# Tuning an antibody against a KaiB family protein

Our target is a KaiB family protein from Longimicrobium sp., a relative of the cyanobacterial circadian clock protein. The site we will look at is a helical face, with neighboring strands on one side and a loop leading into the helix.

Here is the target sequence, which may represent a single domain: MHPHAPASPPDARPEVHLRLFVAGNAPNSLAALRSLRTLQEELEAGPVRVCVEVVDVAVDPAPALRDGVVVTPTLLRAEAPGVRVLGNLSDAAAVRNALKL

And here is our starting binder, an antibody Fv: VH: DVQLQESGPSLVKPSQTLSLTCSVTGDSVSRNDWSWIRKFPGNRLEYMGYVRDDGSAEYNPSLKSRISITRDTSKNQYYLDLNSVTTEDTATYYCANYLFGYWGQGTLVTVSA VL: DIVLTQSPATLSVTPGNSVSLSCRASQSISFLLHWYQQKSHESPRLLIKFAKLRASGIPSRFSGSGSGTDFTLSINSVETEDFGMYFCQQLDTDPTTFGGGTKLEIK

A model of the two together, with the target as the first chain:
Amino acid sequence: MHPHAPASPPDARPEVHLRLFVAGNAPNSLAALRSLRTLQEELEAGPVRVCVEVVDVAVDPAPALRDGVVVTPTLLRAEAPGVRVLGNLSDAAAVRNALKL
Amino acid sequence: DVQLQESGPSLVKPSQTLSLTCSVTGDSVSRNDWSWIRKFPGNRLEYMGYVRDDGSAEYNPSLKSRISITRDTSKNQYYLDLNSVTTEDTATYYCANYLFGYWGQGTLVTVSA
Amino acid sequence: DIVLTQSPATLSVTPGNSVSLSCRASQSISFLLHWYQQKSHESPRLLIKFAKLRASGIPSRFSGSGSGTDFTLSINSVETEDFGMYFCQQLDTDPTTFGGGTKLEIK
Repeated sequence: MHPHAPASPPDARPEVHLRLFVAGNAPNSLAALRSLRTLQEELEAGPVRVCVEVVDVAVDPAPALRDGVVVTPTLLRAEAPGVRVLGNLSDAAAVRNALKL
Repeated sequence: DVQLQESGPSLVKPSQTLSLTCSVTGDSVSRNDWSWIRKFPGNRLEYMGYVRDDGSAEYNPSLKSRISITRDTSKNQYYLDLNSVTTEDTATYYCANYLFGYWGQGTLVTVSA
Repeated sequence: DIVLTQSPATLSVTPGNSVSLSCRASQSISFLLHWYQQKSHESPRLLIKFAKLRASGIPSRFSGSGSGTDFTLSINSVETEDFGMYFCQQLDTDPTTFGGGTKLEIK
């Protein structure tokens, strides 16, 4: 008898695309990155998949110019960049509310 | 352009305190977080701890009973003190900024009777 | 503490060929991983930030990929100055930890 290993279902959940803009080695950058990691994990326990992109404006400023990002850190929804939040992102409930998540 | 440079003794006897200085140029010690890392023989890297921009410090729990990291903003320097050293503390010691984009050249410290 | 396992321990390559170096984390660290190069008698040099972002001044032949627990550093067309040690580091959970390294050497 062969043990039947169940196939993993495809993850069909809707995707949320988040983009975090940081500036080099600024002190608030790691705090923002860890907050984003925590948010991603919390959201992925629910009904969405979360795709994260990090942009360092000191290395590549073009995406910040395109999205009108003038302060860092800034976290935004990539598909709707006007939906954004500024700061170190430590209040997860406020961040979810501002991002309509 | 940020540069970090370690200085201090190359030889320390067991049970003594290892004391190192990191001199920082191109940035202010008071504006960033600054760390110490060491590399043992055999290429194992160990993060030791850091001092924050407000002067408080955080340490690797493996070292917290023996380690102190402090700073002097007027000299733009920060310091490592590691108490009660043994031969197992023989390593190359590096200073670096907290996110590890800038490293000093490293200084070999041998702990030997 | 989060353990980072790097493989292979040693990788021999002829200059001009491409290589991939692996770093595996003992638990998810999302994208919070750095890659370093360290040549003999030099300090570590930051290559890749946050899994995928080249640090300032790093040639485009270096690239990073991966997320979660499995990460890869790729070097296209290895040059003679690329030989040395490569380390990964996780920044997700204190204390930050490093992998054991991969030695890249000439074949």

I will mark heavy-chain residues with H: and light-chain residues with L:, leaving target residues unprefixed. Numbering is sequential along each chain and follows no antibody scheme. All structures and binding effects here are computed estimates, and none has been checked by experiment.

The target's helix presents hydrophobic L30 and L33 alongside positively charged R34 and R37. The strands contribute V52, V54 and D56, and the loop carries N25 and P27. Our light chain starts out across the helix and strands, while H:Y98 and H:L99 rest on L30.

Each candidate is a mutation of the incumbent, the best design so far, and is judged against it.

## H:D53N

We begin in CDR-H2 with H:D53N, which leaves the predicted chance of binding about the same. The aspartate has no stable contact with the target, and the asparagine only grazes P27. Removing a charge at this fringe seems to matter little, so the starting design stays.

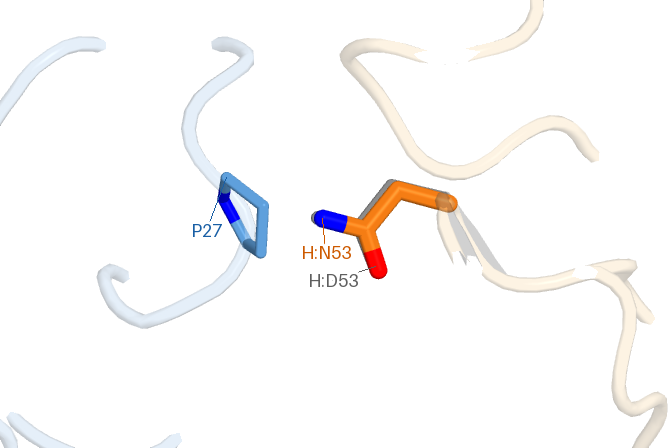
H:D53N near P27, with the old binder overlaid on the new pose; close-ups show the old side chain in gray, the new in orange and target residues in blue. In every panel, a dashed line is a polar contact in that particular model; the text counts only contacts that most of the models share.

## L:K49R

With L:K49R, a framework mutation, the model finds the antibody less likely to bind. The lysine lies against D56 and forms a salt bridge with it. Arginine keeps the charge, but the candidate has no reliable pose to inspect. Perhaps its broader, flat tip fits poorly where lysine's small amine works. We keep the lysine.

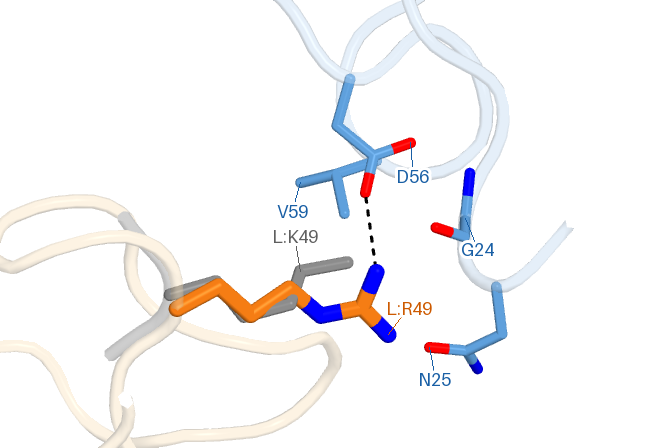
L:K49R with target residues G24, N25, D56 and V59.

## H:G101S

Over in CDR-H3, H:G101S is about as likely to bind as the incumbent, by the model. Glycine makes no lasting contact, whereas the serine hydrogen-bonds to N25. Why no gain? An exposed hydrogen bond may simply replace one with water. The glycine stays.

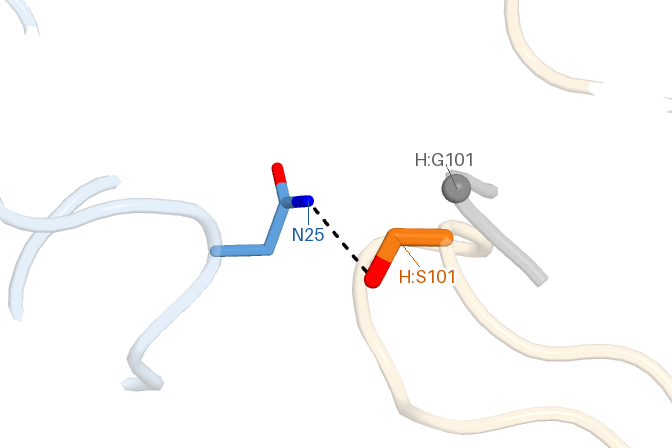
H:G101S beside target residue N25.

## L:F31T

L:F31T, in CDR-L1, makes binding far less likely in the model. The phenylalanine ring covers L33 and V54, a greasy patch where helix meets strand. Threonine is short and partly polar, so it probably leaves that patch uncovered, although the model cannot place this candidate with confidence. We drop it.

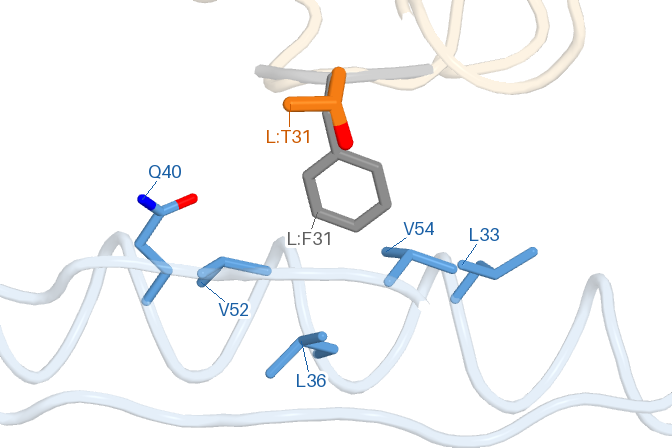
L:F31T laid onto the incumbent's pose, with L33, L36, Q40, V52 and V54.

## L:S30P

Next door, L:S30P comes out as less likely to bind, by the model. The serine sits against R37, and with proline the pose becomes uncertain. Proline restricts the backbone and removes its amide hydrogen, which could disturb the loop carrying L:F31 and L:L32. The incumbent holds.

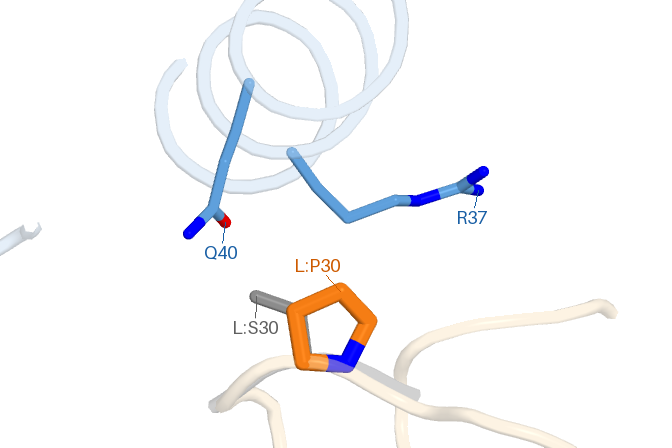
L:S30P near target residues R37 and Q40.

## L:L32D

The model rates L:L32D far less likely to bind. This CDR-L1 leucine nestles against L33, R34 and R37. You might expect an acid to suit those arginines, but their side chains have long hydrocarbon stems. Aspartate would trade a nonpolar contact for a charge that is costly to bury. That is an inference, since no dependable pose emerges, and we keep the leucine.

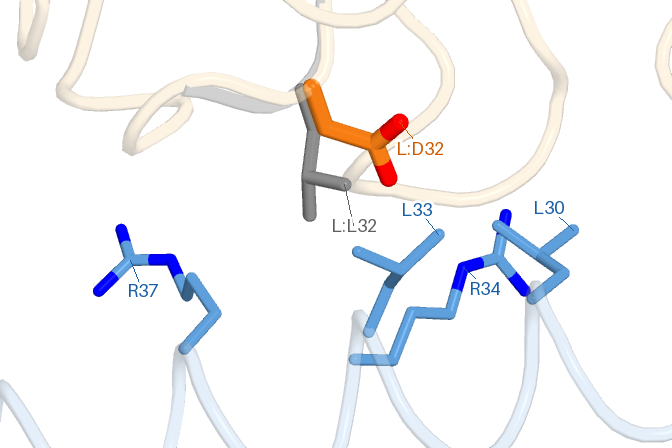
L:L32D laid onto the incumbent's pose, with L30, L33, R34 and R37.

## L:S28Q

For L:S28Q, also in CDR-L1, the predicted likelihood of binding hardly moves. Serine and glutamine both hydrogen-bond to R37 through their backbone, which would explain why the side chain makes so little difference. Serine remains.

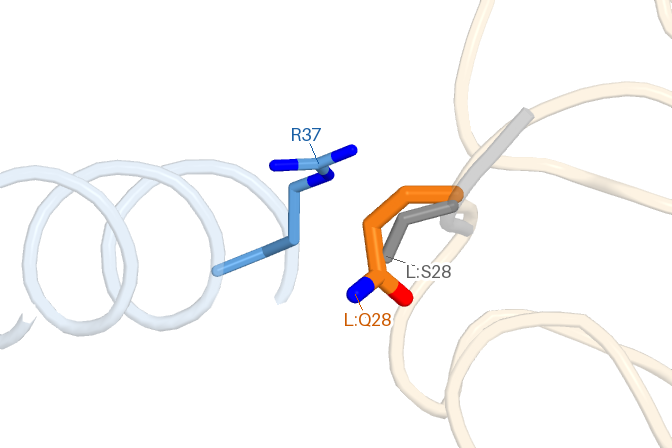
L:S28Q beside target residue R37.

## H:G101D

Back in CDR-H3, H:G101D is neither more nor less likely to bind, as far as the model can tell. Aspartate rests against N25, where glycine has no steady contact. As with serine, reaching N25 from here seems to earn little, and we leave the glycine in place.

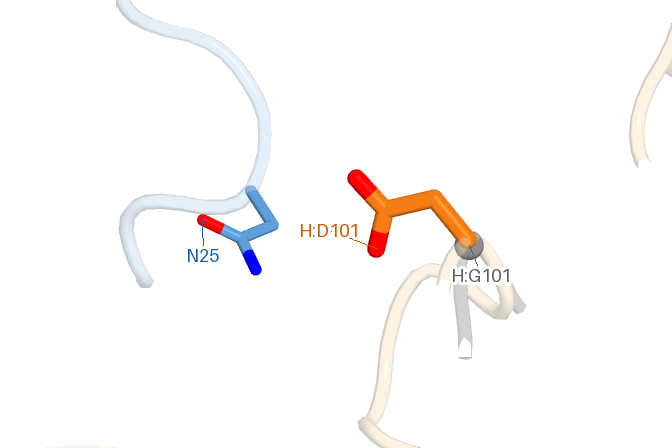
H:G101D beside target residue N25.

## L:L53I

L:L53I, in CDR-L2, is roughly level with the incumbent in its modeled chance of binding. Leucine only brushes V54 and D56, while isoleucine sits more closely against them. This edge position apparently accepts either hydrophobic shape, and the mutation is not carried forward.

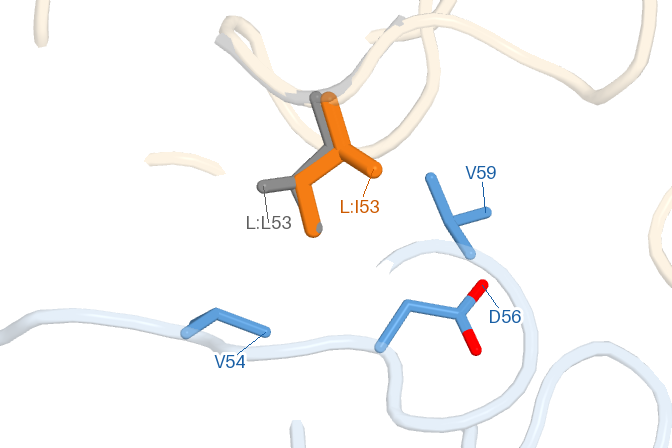
L:L53I with target residues V54, D56 and V59.

## L:L91F

Put L:L91F into CDR-L3, and the antibody is far less likely to bind, by the model. The leucine leans on L30 while its backbone hydrogen-bonds to R34. The phenylalanine candidate yields no trustworthy pose. A larger, rigid ring may crowd the helix and compromise both contacts, so being hydrophobic is probably not enough. Leucine stays.

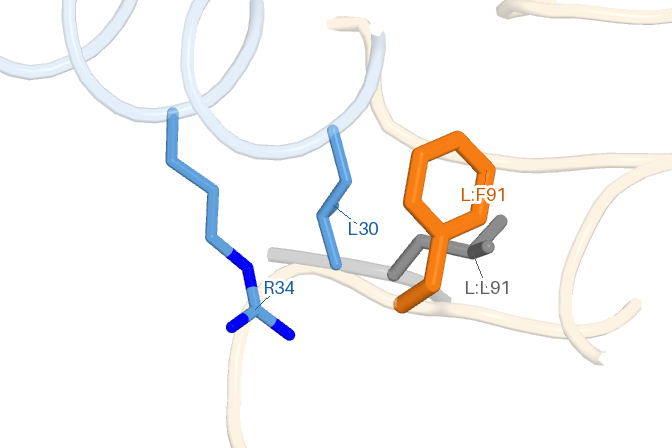
L:L91F with target residues L30 and R34.

## L:F31H

L:F31H leaves us with a candidate that the model considers far less likely to bind. Histidine keeps a ring, but one smaller and more polar than the phenylalanine covering L33 and V54. The pose is unresolved. Taken with threonine, this suggests that the patch wants a large nonpolar surface, and we retain phenylalanine.

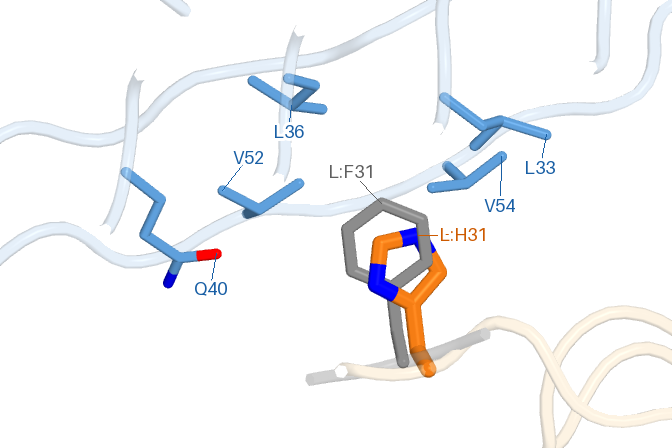
L:F31H with target residues L33, L36, Q40, V52 and V54.

## L:L32V

With L:L32V, predicted binding becomes far less likely. Valine is hydrophobic, but shorter than the leucine that reaches L33, R34 and R37, and the model settles on no convincing pose. Since both valine and aspartate fail here, reach probably matters as well as chemistry. We set it aside.

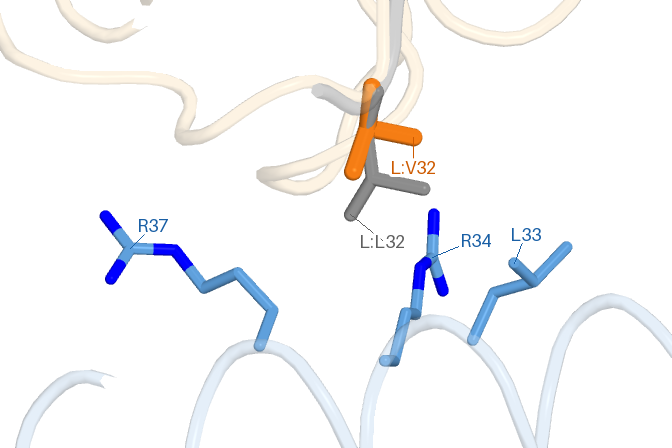
L:L32V laid onto the incumbent's pose, with L33, R34 and R37.

## L:S30G

L:S30G is more likely to bind, by the model, and becomes the incumbent. Serine lies against R37, whereas glycine scarcely meets it, so added contact at this position cannot be the explanation. Recall that proline hurts here. Backbone freedom may help CDR-L1 seat its hydrophobic neighbors.

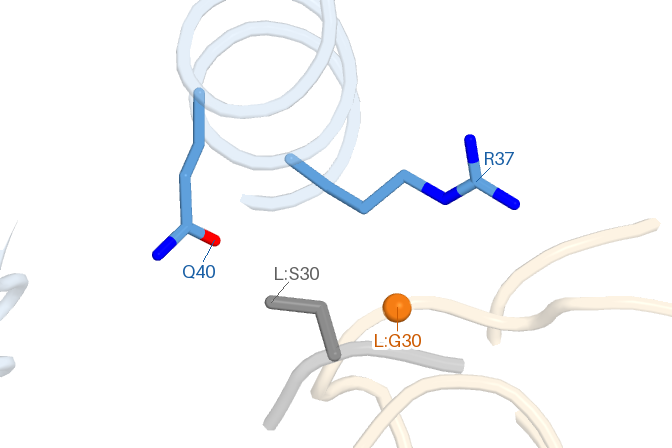
L:S30G near target residues R37 and Q40.

## H:E58D

On this new incumbent, H:E58D makes no real difference to the predicted chance of binding. Neither acid at this CDR-H2 position has a steady contact with the target, so shortening it presumably changes little. We keep glutamate.

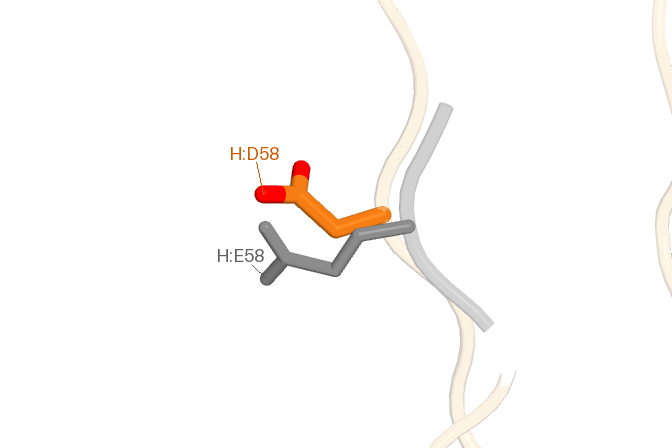
H:E58D, with no target residue near enough to be drawn.

## L:L32V on the L:S30G background

Now L:L32V returns alongside L:G30, and the model judges it far less likely to bind than the incumbent. This time we can inspect the contacts: valine keeps R37 but loses leucine's packing against L33 and R34. That supports our reading about reach, and leucine stays.

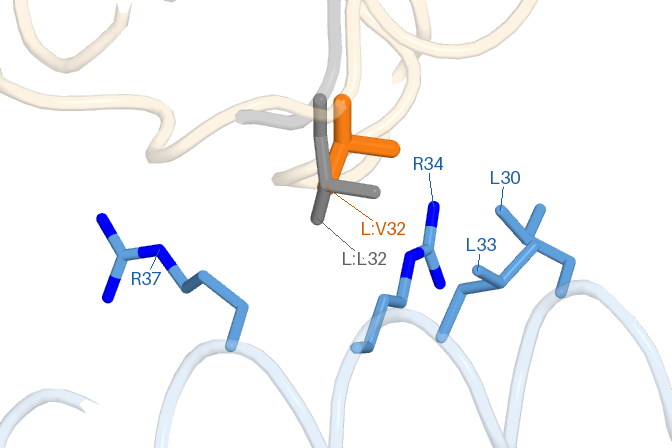
L:L32V on the L:S30G background, with L30, L33, R34 and R37.

## H:D33F

In CDR-H1, H:D33F makes the antibody more likely to bind, by the model, and we adopt it. Aspartate has no stable target contact, while phenylalanine packs against P27. Aromatic rings pair well with proline, so the gain plausibly comes from a new nonpolar foothold on the target's loop.

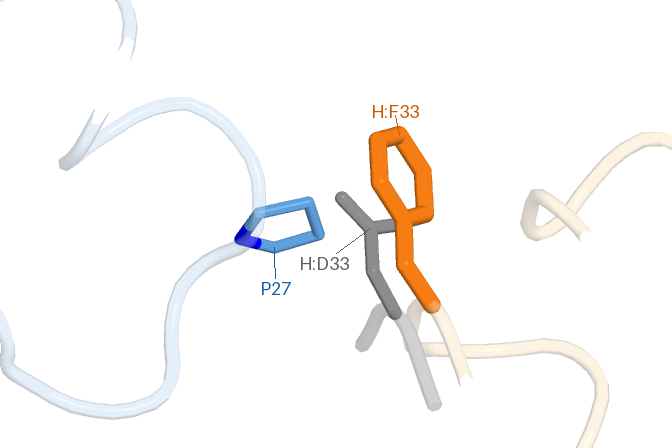
H:D33F beside target residue P27.

## What this target wants

Our best design carries L:S30G and H:D33F. By the model it is far more likely to bind than the starting antibody, though its interface is predicted with only moderate confidence.

Here is its sequence: VH: DVQLQESGPSLVKPSQTLSLTCSVTGDSVSRNFWSWIRKFPGNRLEYMGYVRDDGSAEYNPSLKSRISITRDTSKNQYYLDLNSVTTEDTATYYCANYLFGYWGQGTLVTVSA VL: DIVLTQSPATLSVTPGNSVSLSCRASQSIGFLLHWYQQKSHESPRLLIKFAKLRASGIPSRFSGSGSGTDFTLSINSVETEDFGMYFCQQLDTDPTTFGGGTKLEIK

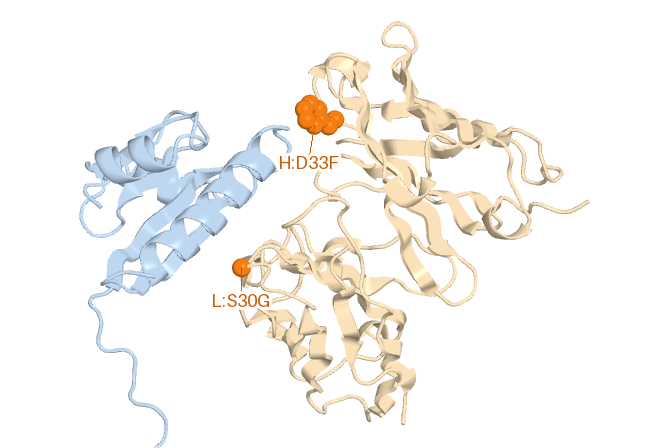
The whole final complex, with the target in pale blue, the binder in pale orange and side chains that differ from the start as orange spheres.

So what do the predictions favor? At the center, they favor well-fitted hydrophobic side chains. L:F31 supplies a large nonpolar ring, now touching L33, L36, R37, V52 and V54. L:L32 needs leucine's reach to L33, R34 and R37, and L:L91 suits leucine against L30. Avoid smaller or more polar replacements at L:F31 and L:L32, and a bulky ring at L:L91.

Around that core, charges pair up: L:K49 with D56, L:D92 with R37, and L:D94 with R34. Lysine is preferred over arginine at the first of these. The two aspartates go untested, as do H:Y98 and H:L99 on L30, and H:N32 and H:N97, which hydrogen-bond to N25 in the final model.

Beyond those contacts, the predictions favor flexible glycine at L:30, where proline is best avoided, and an aromatic ring at H:33 to meet P27. The other mutations tried around the rim bring little predicted benefit, even when they add a contact.